Substitutions in a minibinder designed against ribosomal protein bS6

The target was small ribosomal subunit protein bS6 from Akkermansia muciniphila.

Target sequence: MRNYEALIVFNMKGTETPVEELISTVAAAMKEEGADITATENAGRREFAYESNHLSAGQYVTYTFSAEPSAIRPIRERLRLNPQIHLQYYKVLG

Starting binder sequence: GNLYVEFELDEKGKATLRLYSDDGEISKEAIKEILKEFLDYLEVFNKSDEAKKAVKEFLKKYQ

A model of the two together, with the target as the first chain:
């Protein structure tokens, strides 16, 4: 078991899905892969600076969790299939 | 097409960057913009110095 931080950035273009539902969907996927989520923080909405891909804004959400290191790859791969997710960042905390 | 980014930082400070595009083309400018935006997040929220350093090194590769 290690402690991790993840940053998930959601693409909000063209969606009416509340950000809380997007947050919950990611949390459920992490839990199914064996993560124990200890904190979730909505770090806010930021406008994208680039014009490609018709992106306009991202919602920045951080998850603090514990998991076996072997769970990180399955989590990353599951979330890669979610077209609402623009960026995934993972850091081991200790 | 859309650009998707995965960034990992392990306990030894090794950074891995993965880039995916749904149309198969990834522009240098789009990569630089995303990395600059991610670096701004790391700086604004006073995140890991190792992550900041790694992003700056990746940005040099796309000069």
């Amino acid at each position: 078991m290690r402690n991790y931080e993840a940053l998930i950035v959601f693409n909000m273009k063209g969606t009416e899905t509340p950000v809380e539902e997007l947050i919950s969907t990611v949390a459920a996927a992490m839990k199914e892969e064996g993560a124990d989520i200890t904190a979730t923080e909505n770090a806010g909405r930021r406008e994208f600076a680039y014009e490609s891909n018709h992106l306009s804004a991202g919602q920045y959400v951080t998850y603090t969790f514990s998991a076996e290191p072997s769970a990180i790859r399955p989590i990353r791969e599951r979330l890669r299939l979610n077209p609402q997710i623009h960026l995934q960042y993972y850091k081991v905390l200790g | 097409g859309n650009l998707y980014v995965e960034f990992e930082l392990d306990e030894k400070g090794k950074a891995t960057l993965r880039l995916y595009s749904d149309d198969g083309e990834i522009s240098k400018e789009a990569i630089k913009e995303i990395l600059k935006e991610f670096l701004d997040y790391l700086e604004v929220f006073n995140k890991s110095d190792e992550a900041k350093k790694a992003v700056k090194e990746f940005l040099k590769k796309y000069q």

All structures and changes in binding were computational predictions, and none was confirmed by experiment.

In trial 1, changing isoleucine 34 to leucine in the binder's first helix left predicted affinity about the same. The side chain stayed against target His86 while exchanging target Tyr50 for Leu87, apparently an even trade of nonpolar contacts. The starting design remained the parent.

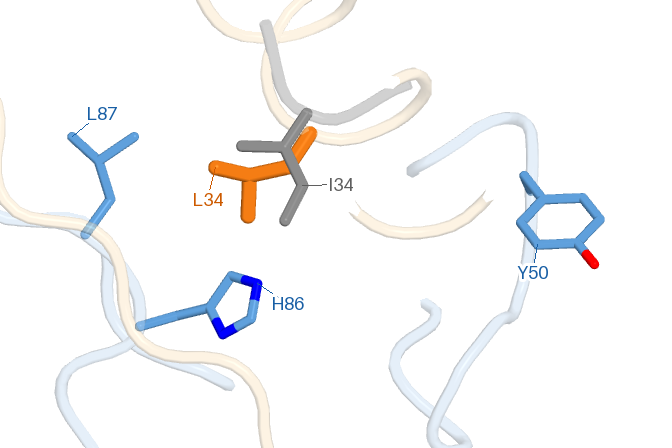
Isoleucine 34 (gray) to leucine (orange), with target Tyr50, His86 and Leu87 in blue. Each close-up shows one of several predicted models, with close polar atoms joined by dashes; the text goes by what most predictions agree on, which may be fewer bonds.

Trial 2, phenylalanine 38 to leucine in the same helix, was also predicted to be neutral and was not kept. The smaller side chain lost target Leu7 but still met Leu87 and Tyr89, which may have preserved enough hydrophobic contact.

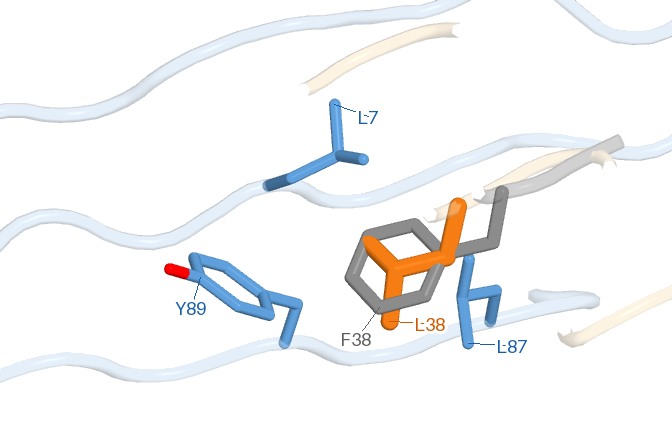
Phenylalanine 38 to leucine, with target Leu7, Leu87 and Tyr89.

Trial 3 combined leucine 9 to isoleucine in the first strand with alanine 30 to glutamate in the first helix. Predicted affinity decreased, and both were discarded. Ile9 kept leucine's contacts, and Glu30 only grazed the target, as alanine had. Losses elsewhere, between binder Glu33 and target Tyr50 and between binder Phe38 and target Leu7, may have contributed.

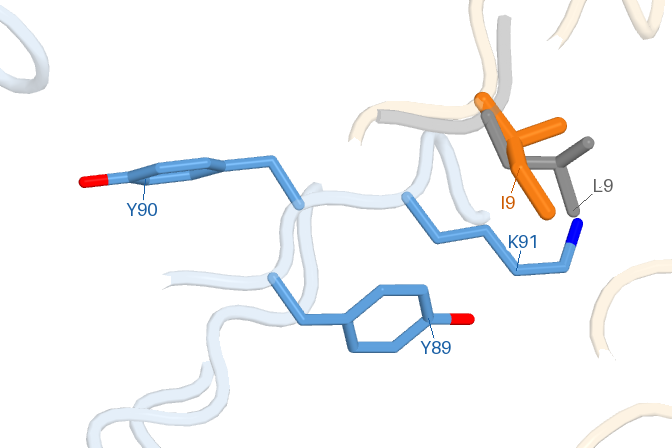
Leucine 9 to isoleucine, with target Tyr89, Tyr90 and Lys91.

Trial 4 changed leucine 3 to valine and tyrosine 4 to arginine in the first strand. The variant was expected to be a stronger binder and became the parent. Val3 retained the backbone hydrogen bond to target His86. Where tyrosine had only brushed the surface, Arg4 lay against target Ile85 and His86 and hydrogen-bonded to the backbone of Arg80 and Asn82. Arginine's long reach and multiple donors suit exposed carbonyls, making it the likelier contributor, although neither substitution was tested alone.

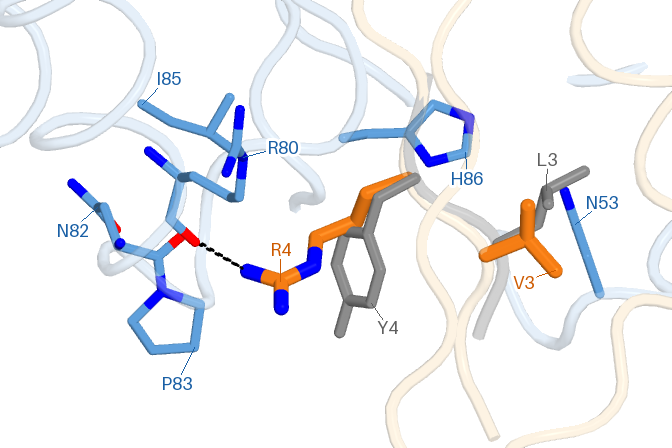
Tyrosine 4 to arginine and leucine 3 to valine, with target Arg80, Asn82, Ile85 and His86.

Trial 5, valine 5 to glutamine in the first strand with tyrosine 41 to valine in the first helix, gave a predicted loss and was dropped. Gln5 preserved the backbone pairing but put a polar group beside hydrophobic target Leu87. Val41 still met target Tyr60 but lost Leu7 and a hydrogen bond to Thr62. Either change could have been responsible.

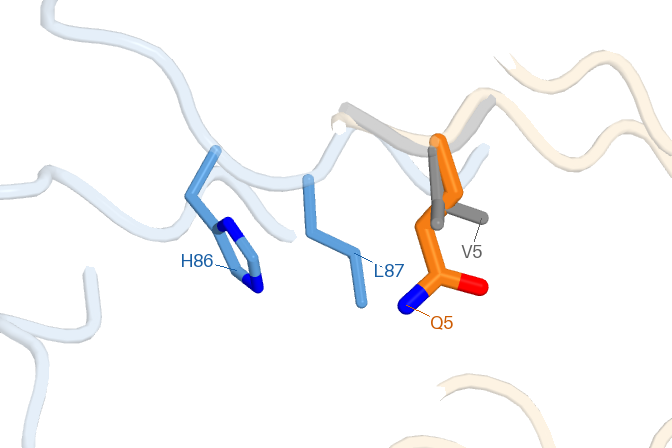
Valine 5 to glutamine, with target His86 and Leu87.

In trial 6, glutamate 8 to alanine in the first strand made little predicted difference and was not retained. It removed a salt bridge to target Arg76, suggesting that this pairing was dispensable, perhaps because binder Glu6 engaged the same arginine.

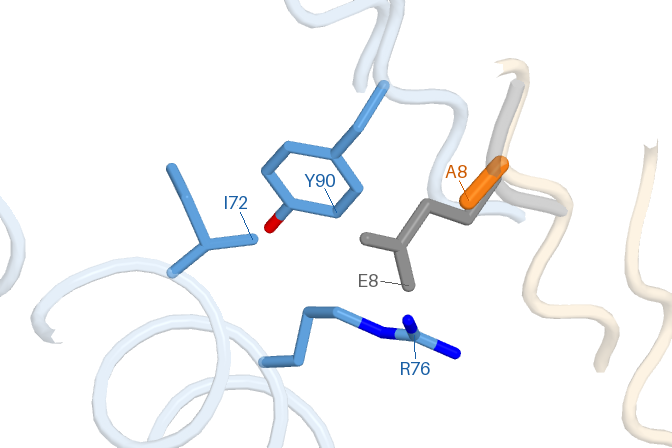
Glutamate 8 to alanine, with target Ile72, Arg76 and Tyr90.

Trial 7 repeated isoleucine 34 to leucine on the current parent, and predicted affinity decreased. Isoleucine had rested against target His86, which leucine scarcely reached, and binder Glu33 and Glu37 lost hydrogen bonds to target Ser52 and Ala49. The altered branching may have unsettled the helix in this background. Ile34 was kept.

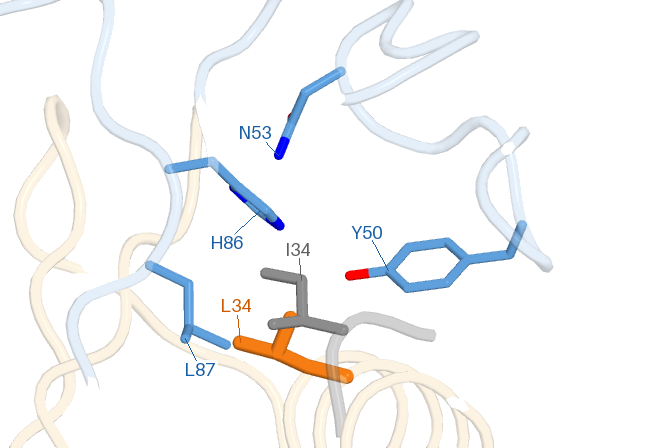
Isoleucine 34 to leucine, with target Tyr50, Asn53, His86 and Leu87.

Trial 8, glutamate 33 to alanine in the first helix, left predicted affinity essentially unchanged, and the parent stood. Alanine gave up contact with target Tyr50 and the hydrogen bond to Ser52. New hydrogen bonds from binder Gly1 and Asn2 to target Asn53 may have compensated.

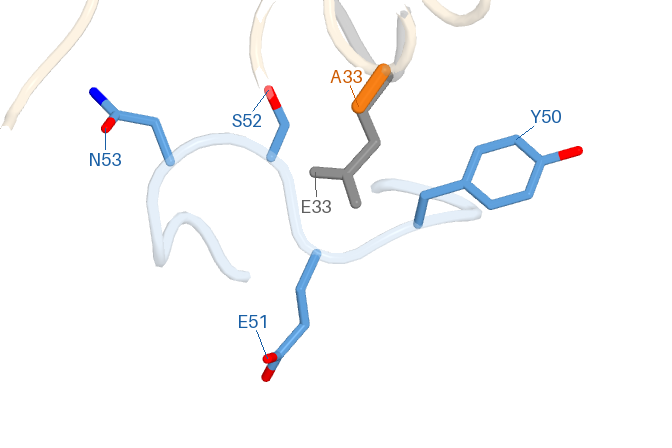
Glutamate 33 to alanine, with target Tyr50, Ser52 and Asn53.

Trial 9 paired isoleucine 34 to leucine with phenylalanine 45 to glutamate, also in the first helix, for a slight predicted loss. Leu34 touched target His86 and Leu87, and Glu45 replaced a marginal contact with a salt bridge to target Arg46. These additions were possibly outweighed along the strand, where binder Val3 lost its hydrogen bond and Val5 its contact with target Leu87. Neither substitution was kept.

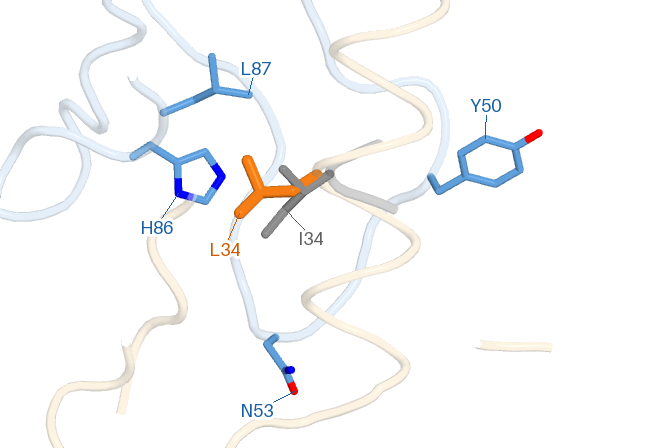
Isoleucine 34 to leucine, with target Tyr50, Asn53, His86 and Leu87.

Trial 10 changed leucine 9 to isoleucine and, in the second strand, tyrosine 20 to phenylalanine. Predicted affinity held steady, and the parent was retained. Ile9 lost contact with target Lys91. Phe20 still lay against target Arg80 without tyrosine's hydrogen bond, suggesting that the hydroxyl mattered little.

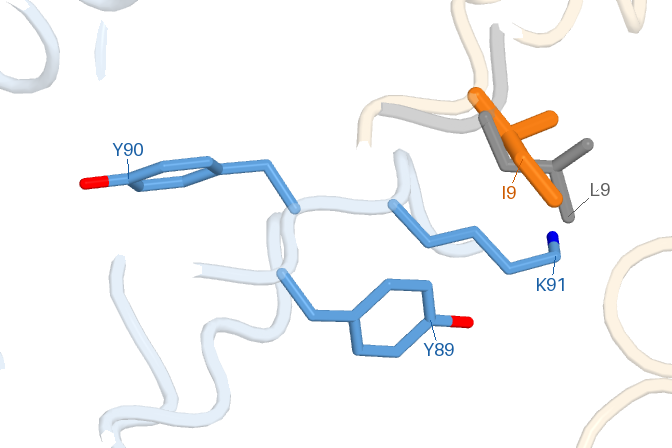
Leucine 9 to isoleucine, with target Tyr89, Tyr90 and Lys91.

Trial 11, glutamate 6 to aspartate in the first strand with tyrosine 41 to isoleucine, produced no clear predicted change and was set aside. The shorter Asp6 kept the salt bridge to target Arg76 but lost Arg80 and Gln88. Ile41 lost target Leu7 and Thr62, as valine had. The contacts did not explain why these losses were tolerated.

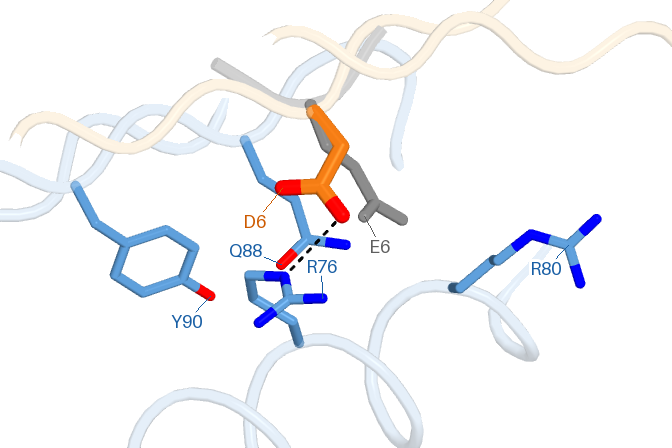
Glutamate 6 to aspartate, with target Arg76, Arg80 and Gln88.

Trial 12 introduced tyrosine 20 to glutamine and, in the first helix, valine 44 to glutamate. The variant was expected to bind about as well as the parent and was not adopted. Gln20 largely withdrew from target Arg80, whereas Glu44 formed a salt bridge to target Arg46, which valine had hardly reached. The effects may have cancelled.

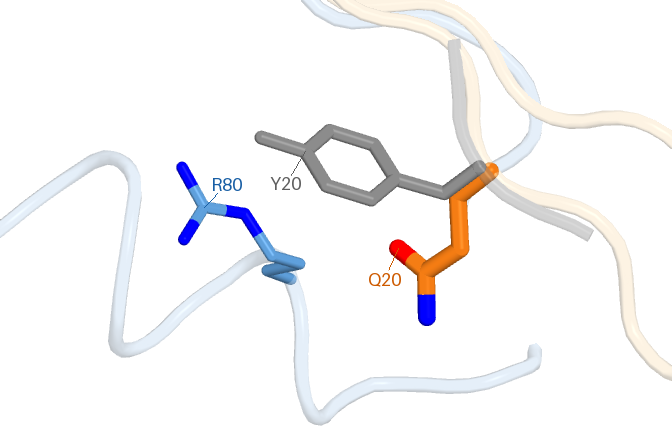
Tyrosine 20 to glutamine, with target Arg80.

In trial 13, leucine 9 to glutamate with tyrosine 20 to arginine decreased predicted affinity, and both were discarded. Glu9 gained a salt bridge to target Lys91 and hydrogen bonds to Tyr89 and Val92. Arg20, however, put a positive charge beside target Arg80, and binder Arg4 lost its bond to that residue's backbone. Repulsion plausibly outweighed the gains.

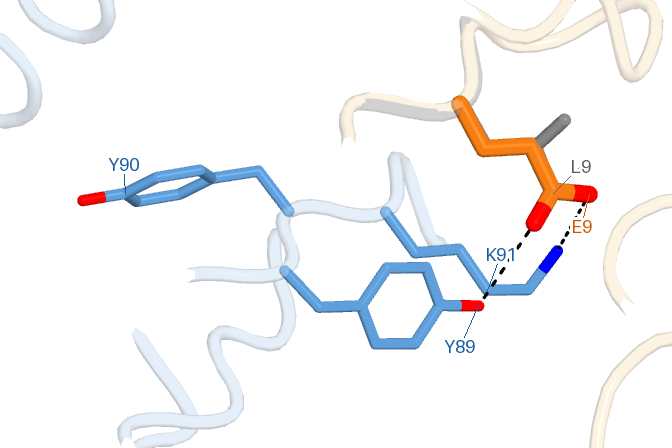
Leucine 9 to glutamate, with target Tyr89, Tyr90 and Lys91.

Trial 14, asparagine 2 to isoleucine in the binder's N-terminal loop, gave a predicted gain and was carried forward. Asparagine had skimmed target Asn11 and Asn53, and isoleucine skimmed only Asn53. Binder Ala30 gained contact with target Asn53, but these small differences offered no clear explanation.

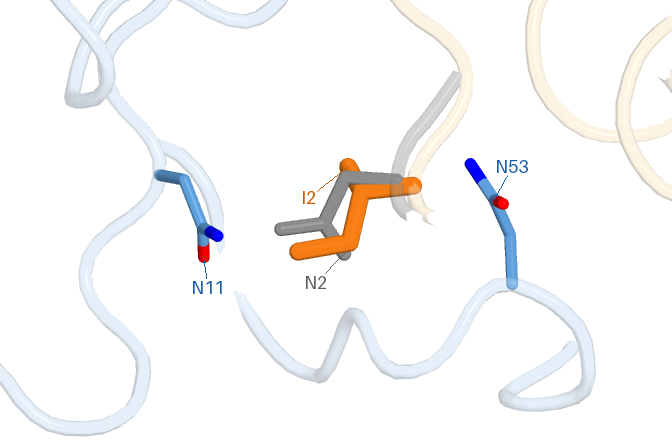
Asparagine 2 to isoleucine, with target Asn11 and Asn53.

Trial 15 changed phenylalanine 7 to leucine in the first strand and tyrosine 41 to phenylalanine. The variant was expected to be a weaker binder and was dropped. Both positions kept their partners, and Phe41 added target Ala43. Leucine may have covered target Tyr89 less well than an aromatic ring, and binder Glu11 lost target Arg2 and Val92, but the cause was unresolved.

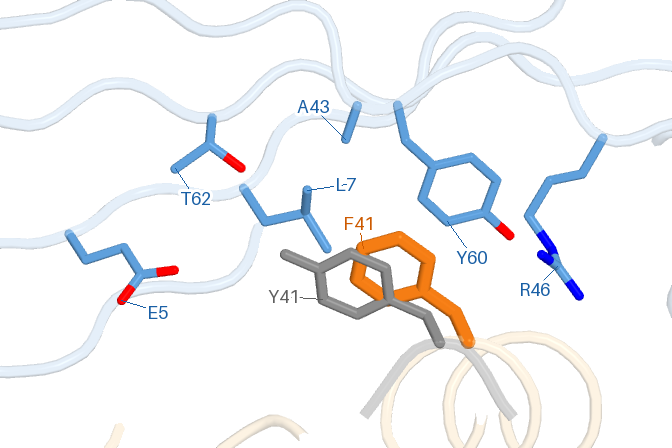
Tyrosine 41 to phenylalanine, with target Leu7, Ala43, Tyr60 and Thr62.

Trial 16 combined leucine 9 to isoleucine with glutamate 29 to lysine in the first helix. Predicted affinity increased slightly, and both were kept. Ile9 reproduced leucine's contacts. Glu29 had lacked a steady partner, whereas Lys29 lay against target Glu51 and Ser52 and formed a salt bridge with Glu51. Binder Glu50 also paired with target Lys91. Better charge matching was a plausible cause, although the lysine was not tested alone.

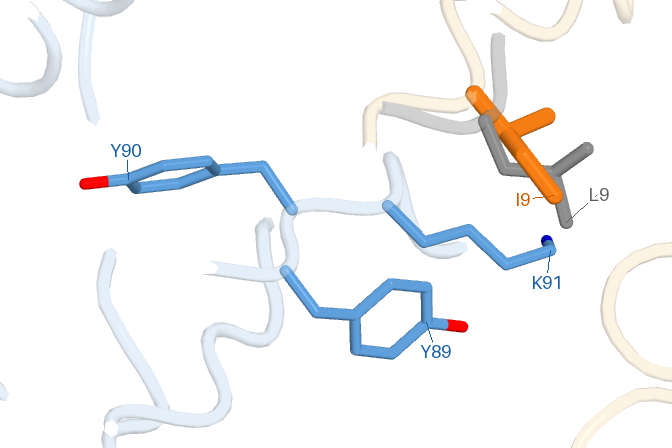
Leucine 9 to isoleucine, with target Tyr89, Tyr90 and Lys91.

This variant was the best overall and was predicted to bind far more strongly than the starting design. It carried asparagine 2 to isoleucine, leucine 3 to valine, tyrosine 4 to arginine, leucine 9 to isoleucine and glutamate 29 to lysine.

Final binder sequence: GIVRVEFEIDEKGKATLRLYSDDGEISKKAIKEILKEFLDYLEVFNKSDEAKKAVKEFLKKYQ

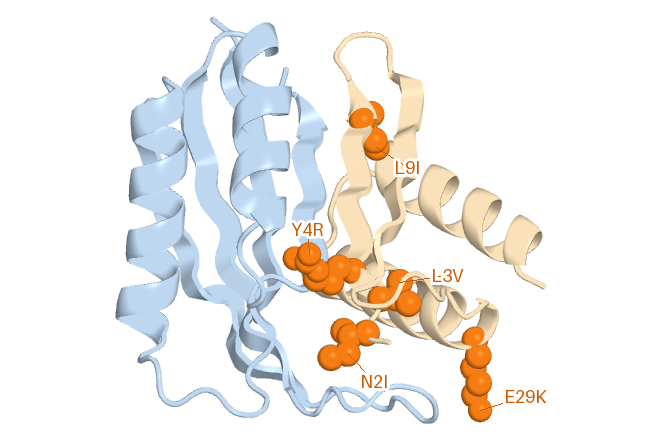
The final complex, with the target pale blue, the binder pale orange and the substituted side chains as orange spheres.

Overall, the predictions favored a binder strand, residues 3 to 9, whose backbone paired with target His86, Gln88 and Tyr90. Nonpolar side chains at binder positions 5, 7 and 9 covered target Leu87, Tyr89 and Lys91. Arginine at position 4 reached the target backbone around Arg80 and Asn82, and an acid at position 6 met target Arg76. Isoleucine was preferred to asparagine at position 2 and touched target Leu55 in the final model.

On the binder helix, the favored design placed Ile34 against target Tyr50 and His86, bulky hydrophobic residues at positions 38 and 41 over target Leu7, Tyr60 and Leu87, and lysine at position 29 beside target Glu51. The predictions argued against leucine at position 34 and, less certainly because they came from paired substitutions, against glutamine at 5, leucine at 7, glutamate at 30, valine at 41 and a positive charge at 20. An added salt bridge did not reliably bring a predicted gain.